Designing a minibinder for an OmpR-family response regulator

The target is an OmpR-family response regulator from Cupriavidus, possibly a single domain of it.

Target sequence: MRIAALEDDPARAIVLERALHPGGHTLARFRSSQPMIEAMRREPFDLLLLDRDVAGTNADDLLDWVRRTLGHGMPVMMLGQSDAEEVVVGCLAAGADAYVPQPARCDELRARIEALTRRAAVPGMTVATVPPGALGDTSDQLVCGVFRFAVAEHRVWVNSMTVALSPKEYALALLLFRNLGALVTRRAMIEHVWPATGIKEQARTIDSHLSRVRTKLALWPFNGIMLRSVYRLGSRLDPIETAVATRGRPSLAAL

Starting binder sequence: SREEEARKVRNWFLNMIAELKRKAPRMSREELEEQKRALRNSIRRAKDYLGKSTDELIRLVDAI

In silico complex, binder last:
């Protein structure tokens, strides 16, 4: 596994390295949140280890960012020097998958990491990609609620109404729908939609195409979907429960 | 805001109506009626956002 850790103490970092090396895991260590966030933009990680006792960094704020940005499919283990029940419960309530008081023995830490990551191997839960042949890529159609794509024909419908998209708008929309519920990074958008142009002038172009796709496909709550912009990282297309199963309900006034 | 969201939804339907109206002379009768039916159903589904505009938009579809 590829593991990212927020840890600024050399002694604790040695414990992490000793715990992870025998399992064939690779550790990327960060001393502060900003370099860790930048690394998560460039490459995927299988597990995050967040030490709450890193000076100048609020690990709880980073956890909140991870949950809003990467969702609940990213395993997060909090590390801290307190064993107080209030601290442990608070971390779990904030969205951590585990809390481990420090110091911890290497064997115990390894066992807890391996137990946590067994959950991440759930079939059909991928962050950035859909396995080839798993979701009917060979069927030439993608269906998501009221949205339908005929991939070979570059056609899309919203509630059975035809919508016209440019080739790049179509490719971007298809990329988002194939990665439903997962962050699509700006780099992934460039590589899939603008492969010939490289990286250097794509920021305004990406944002303008995302805006047009959102508007043209009506990626709004009444269609059971929401396109979430993640500042400087990319976008995530989230399904939301529609009122279809609760048909005829009055509008929800206070959400 | 809720009012801003409602305006975006109404404008989206106005754009869809205008697009269908431009395409209608080149469509078969069956294809046009299918698209008009789909557009009316979508407008009705968005009634909580459109409020009073729902009937106006349906009248515009009927006029195509």

All structures and outcomes here are computed predictions, and none has been tested at the bench.

1. What happens when the binder's first helix takes both E5H and W12F? Prediction: The candidate underperforms in silico. In the starting binder, E5 only grazes target P221, while W12 lies against target M161, A218, W220 and F222 and hydrogen bonds to the backbone of T215 and K216. The candidate cannot be placed reliably on the target. Phenylalanine lacks tryptophan's ring NH donor, a plausible cause, but either substitution could be responsible.

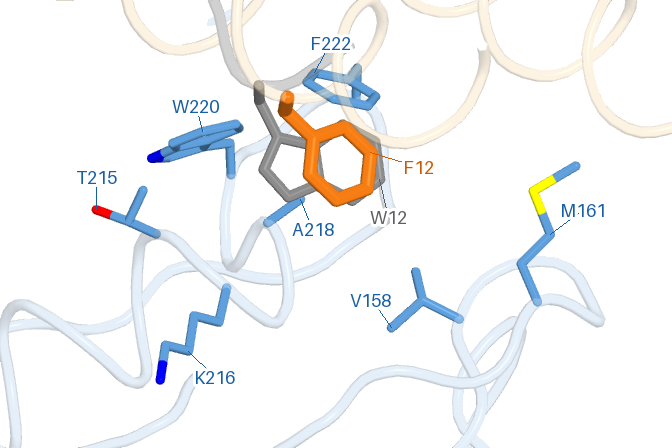
Binder W12F near target M161, K216, W220 and F222, with the old side chain gray, the new one orange and target residues blue. Each close-up shows one of several predicted models, with close polar atoms joined by dashes; the text goes by what most predictions agree on, which may be fewer bonds.

2. How does the binder fare with K8R in helix 1 and D48E in helix 2? Prediction: Modelled affinity rises, and both substitutions enter the parent sequence. Arginine rests on target W220 as lysine did, and position 48 makes no lasting contact in either form. Elsewhere, binder W12 picks up target V158, and binder M16 meets target M161. That added packing may explain the gain, which cannot be assigned to either substitution alone.

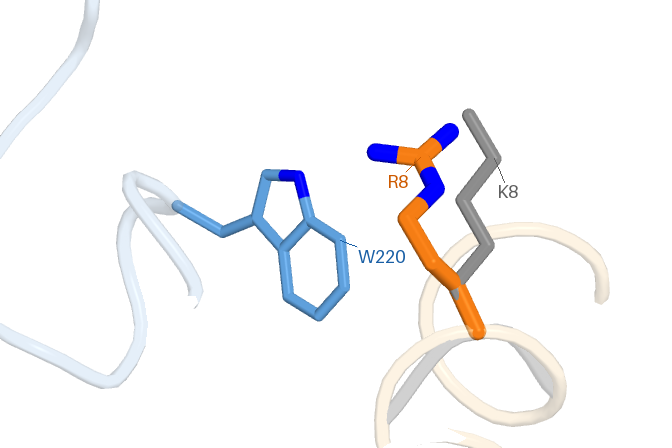
Binder K8R beside target W220, with the old binder overlaid on the new pose.

3. What does Y49H do in helix 2? Prediction: Computed binding is essentially unchanged, so tyrosine stays. Histidine still leans on target F222 but loses tyrosine's hydrogen bond to that residue's backbone, while binder M16 gains contact with target V163. The bond may matter little, or the new packing may offset its loss.

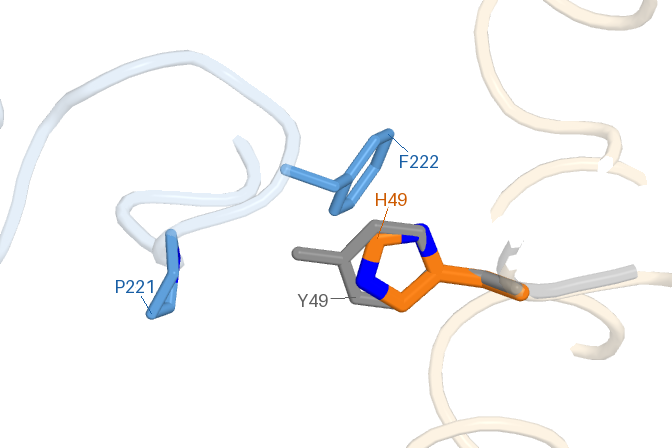
Binder Y49H with target P221 and F222.

4. What is the effect of M16V in helix 1? Prediction: Expected affinity falls, and the parent sequence keeps M16. Methionine packs against target M161, which valine scarcely reaches. The shorter, branched side chain is probably a poor fit for the distance to this hydrophobic surface.

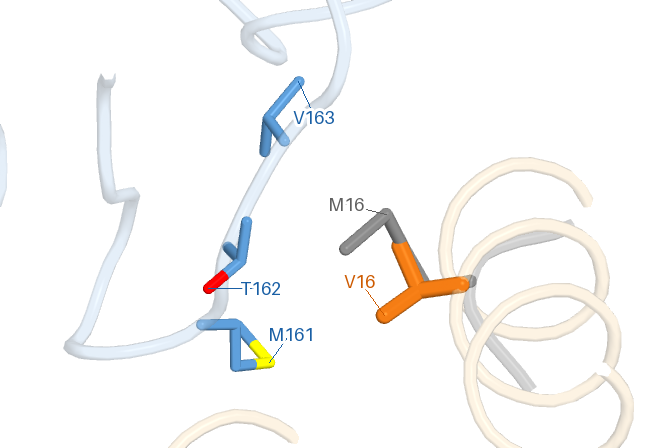
Binder M16V with target M161, T162 and V163.

5. How does A38R in helix 2 play out? Prediction: Modelled binding is weaker, so alanine remains. Arginine preserves the contact with target S160 and adds a hydrogen bond to it, but the binder shifts. Despite some new packing elsewhere, binder W12 loses target M161 and its bond to the T215 backbone, and binder Q35 loses its bond to the target T162 backbone. Making room for arginine seems to cost more than it returns.

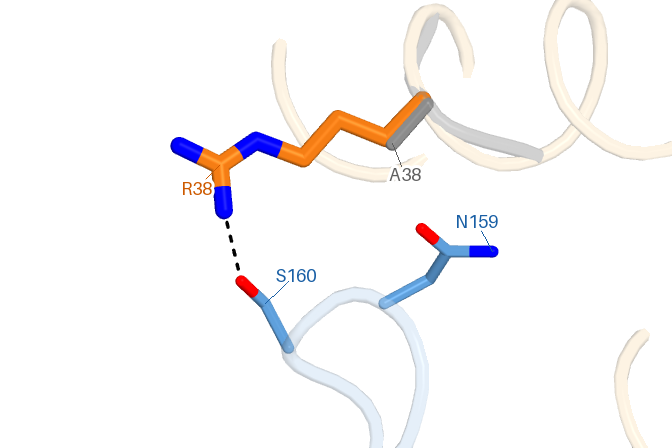
Binder A38R near target N159 and S160, with the old binder overlaid on the new pose.

6. What about L39R, one position along? Prediction: This candidate outperforms in silico and becomes the parent sequence. Both leucine and arginine sit against target M161, so the contacts do not explain the improvement. Arginine's hydrocarbon stem may supply the packing while its charged tip stays in water.

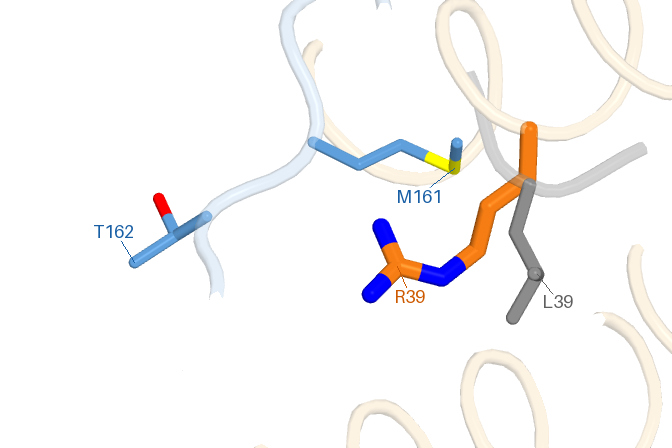
Binder L39R with target M161 and T162.

7. What follows from S42N in helix 2? Prediction: Computed affinity falls sharply, and serine is retained. Serine hydrogen bonds to target N159 and packs against N159 and M161. Asparagine bonds to target N159 and N223 but gives up that packing, and the binder moves. New contacts form, yet binder W12, Q35 and A38 lose their contacts with target M161, T162 and S160, respectively. This rearrangement may be what does the damage.

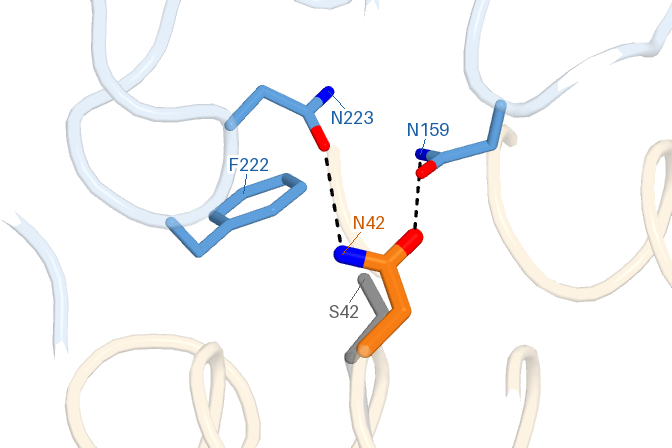
Binder S42N near target N159, F222 and N223, with the old binder overlaid on the new pose.

8. How does the interface respond to F13L in helix 1? Prediction: The substitution is expected to be advantageous, and it is carried forward. Phenylalanine touches target F222, whereas leucine has no persistent target contact. Binder R45 now trades its hydrogen bond with target N159 for packing against F222 and a bond to its backbone, and binder S42 stops packing against target N159. Removing the ring may let neighbouring side chains settle more favorably.

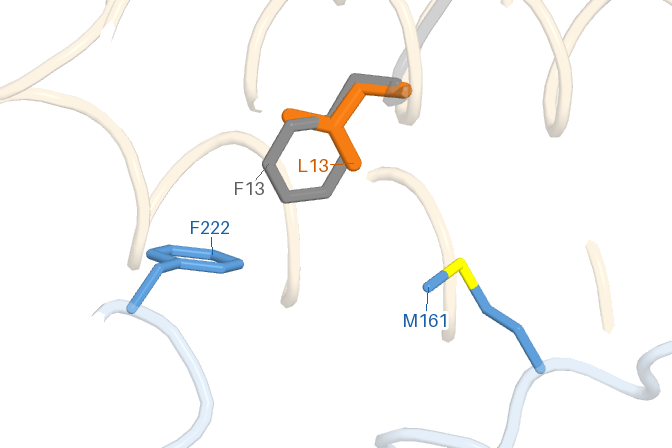
Binder F13L with target M161 and F222.

9. What does M16H bring to helix 1? Prediction: Binding is computed to be weaker, so methionine stays. Histidine also packs against target M161, leaving no lost contact to blame. Taken with the valine result, this suggests a preference for a long, flexible, nonpolar side chain.

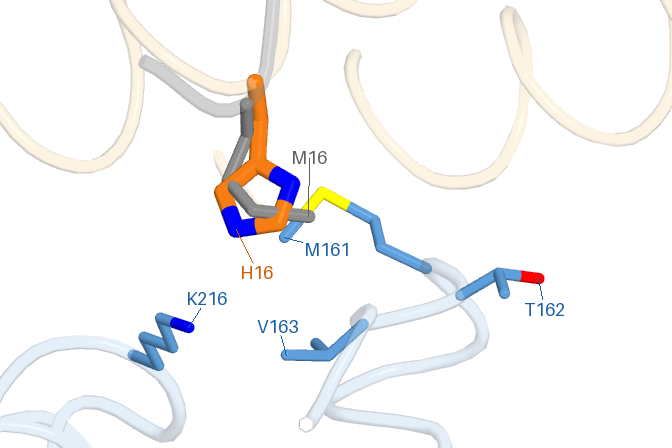
Binder M16H with target M161, T162, V163 and K216.

10. What comes of R45K in helix 2? Prediction: Modelled affinity holds about level, and the parent sequence keeps arginine. Lysine gives up the packing and backbone bond at target F222 and hydrogen bonds to target N159 instead. The two arrangements appear to be of similar value.

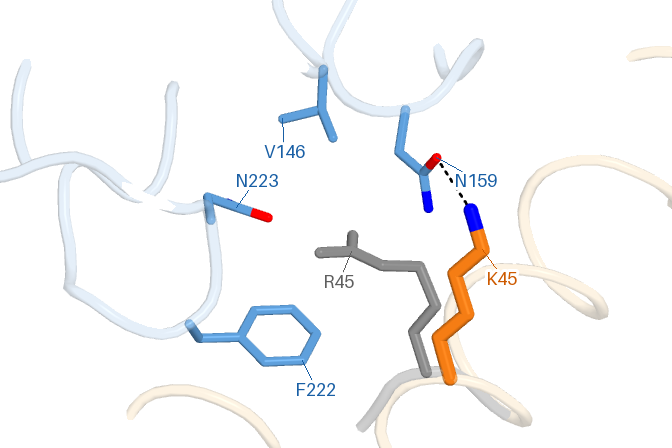
Binder R45K with target V146, N159, F222 and N223.

11. How does E5F fare near the start of helix 1? Prediction: The candidate underperforms badly in silico and is dropped. Glutamate only brushes target P221 and F222, yet with phenylalanine no dependable binding pose emerges. Such light contacts do not account for so large a loss.

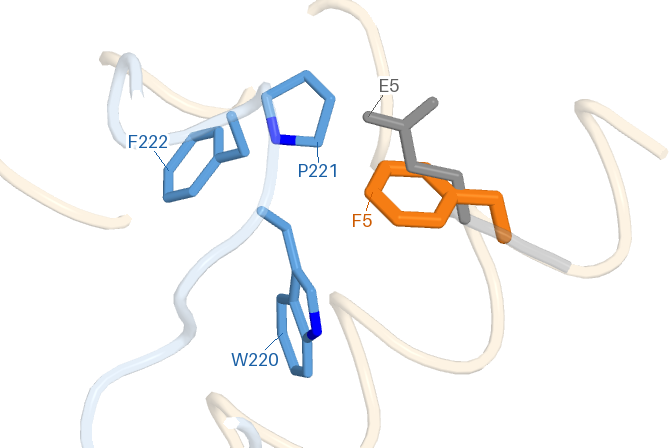
Binder E5F near target W220, P221 and F222, with the candidate overlaid on the earlier pose.

12. What happens when R8K restores the original lysine in helix 1? Prediction: The reversal is expected to be tolerated, without a gain, so R8 stays. Either side chain lies on target W220, as suits a long cationic residue beside an aromatic ring, and binder Q35 gains a hydrogen bond to target T162. Arginine itself seems unnecessary in this background.

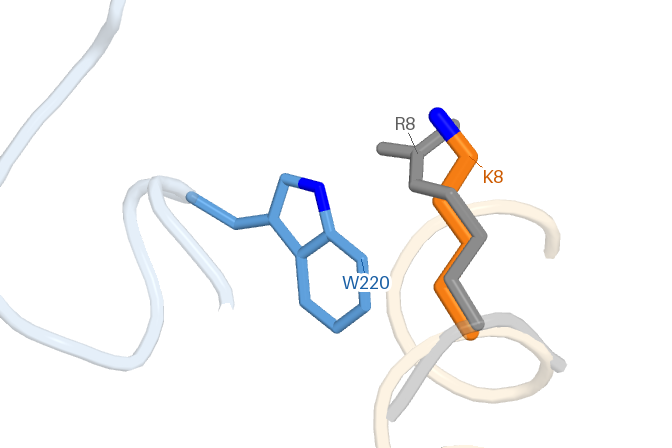
Binder R8K with target W220.

13. What do E5W in helix 1 and N41Y in helix 2 do together? Prediction: The pair is modelled as damaging, and neither is kept. Tryptophan replaces glutamate's glancing contacts with packing against target W220, P221 and M226, while position 41 still only skims target N159. More contact evidently need not mean higher predicted affinity. E5F makes position 5 the likelier cause, but N41Y cannot be excluded.

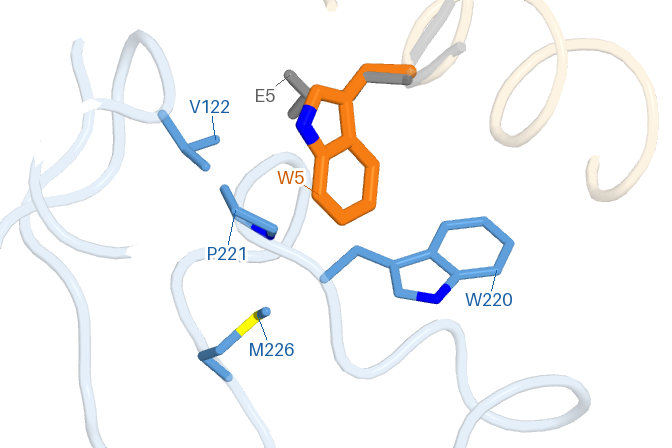
Binder E5W near target W220, P221 and M226, with the old binder overlaid on the new pose.

14. What does N41H do on its own? Prediction: Computed binding stays about the same, and the parent sequence is unchanged. Like asparagine, histidine hardly meets target N159, which suggests that this helix 2 position is peripheral.

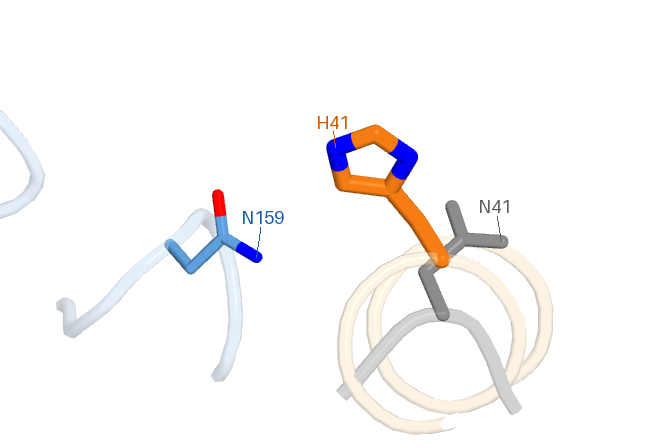
Binder N41H with target N159.

15. How does S42N behave in the current parent sequence? Prediction: Modelled affinity rises, and the substitution is adopted. Asparagine preserves serine's hydrogen bond to target N159 and its packing against M161, then adds packing against N159 and a bond to its backbone. Binder Q35 also gains a bond to target T162. Only F13L separates this candidate from candidate 7, so leucine at binder position 13 apparently lets the larger amide fit without displacing the binder.

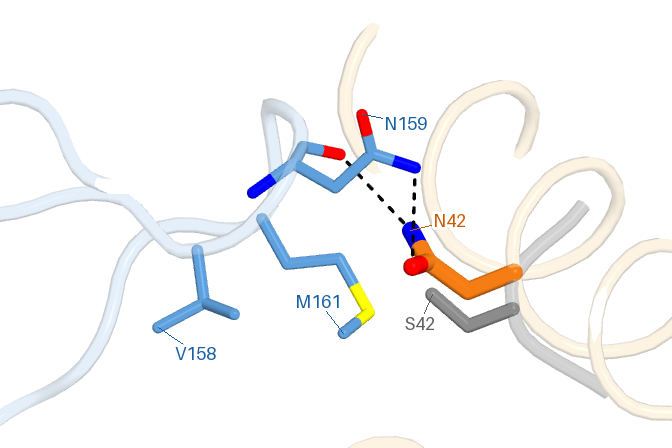
Binder S42N with target V158, N159 and M161.

16. What is the effect of reversing a charge in helix 2 with E48R? Prediction: Expected affinity is about the same, and glutamate stays. Neither side chain holds a contact with the target, which probably explains why the sign of the charge matters so little.

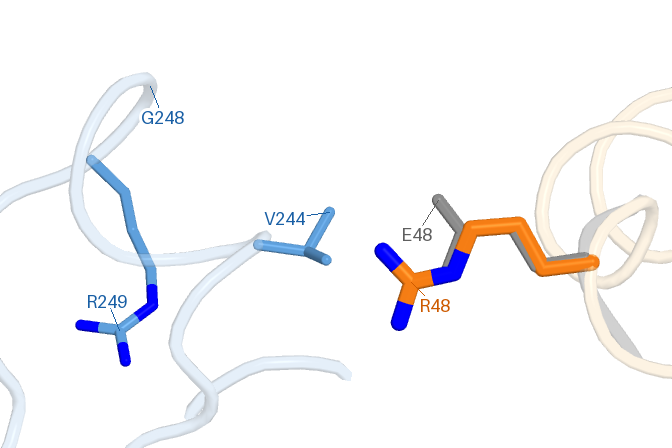
Binder E48R with target V244, G248 and R249.

The best design is candidate 15, which carries K8R, F13L, L39R, S42N and D48E. Its predicted binding is far stronger than that of the starting binder.

Final binder sequence: SREEEARRVRNWLLNMIAELKRKAPRMSREELEEQKRARRNNIRRAKEYLGKSTDELIRLVDAI

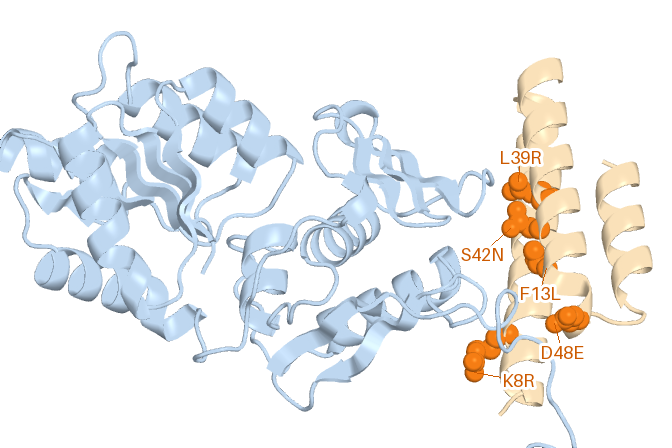
The final complex, with the target pale blue, the binder pale orange and side chains that differ from the start as orange spheres.

The predictions favor a binder that covers two target loop patches, one around M161 and the other around W220 and F222. Tryptophan at binder position 12 bridges them and hydrogen bonds to the target K216 backbone. Around it on helix 1, the favored binder has a flexible methionine at 16, arginine or lysine at 8 against target W220, and V9 against target F222.

On helix 2, the predictions favor a small residue at 38, arginine at 39 and asparagine at 42, the last only when position 13 is leucine instead of phenylalanine. Binder Q35 and R45 supply hydrogen bonds, while A46 and Y49 help cover target F222. Lysine at 45, histidine at 41 or 49, and either charge at 48 are tolerated.

The predictions argue against an aromatic residue at binder position 5, valine or histidine at 16, and larger side chains that win a local hydrogen bond while pulling binder W12 away from target M161.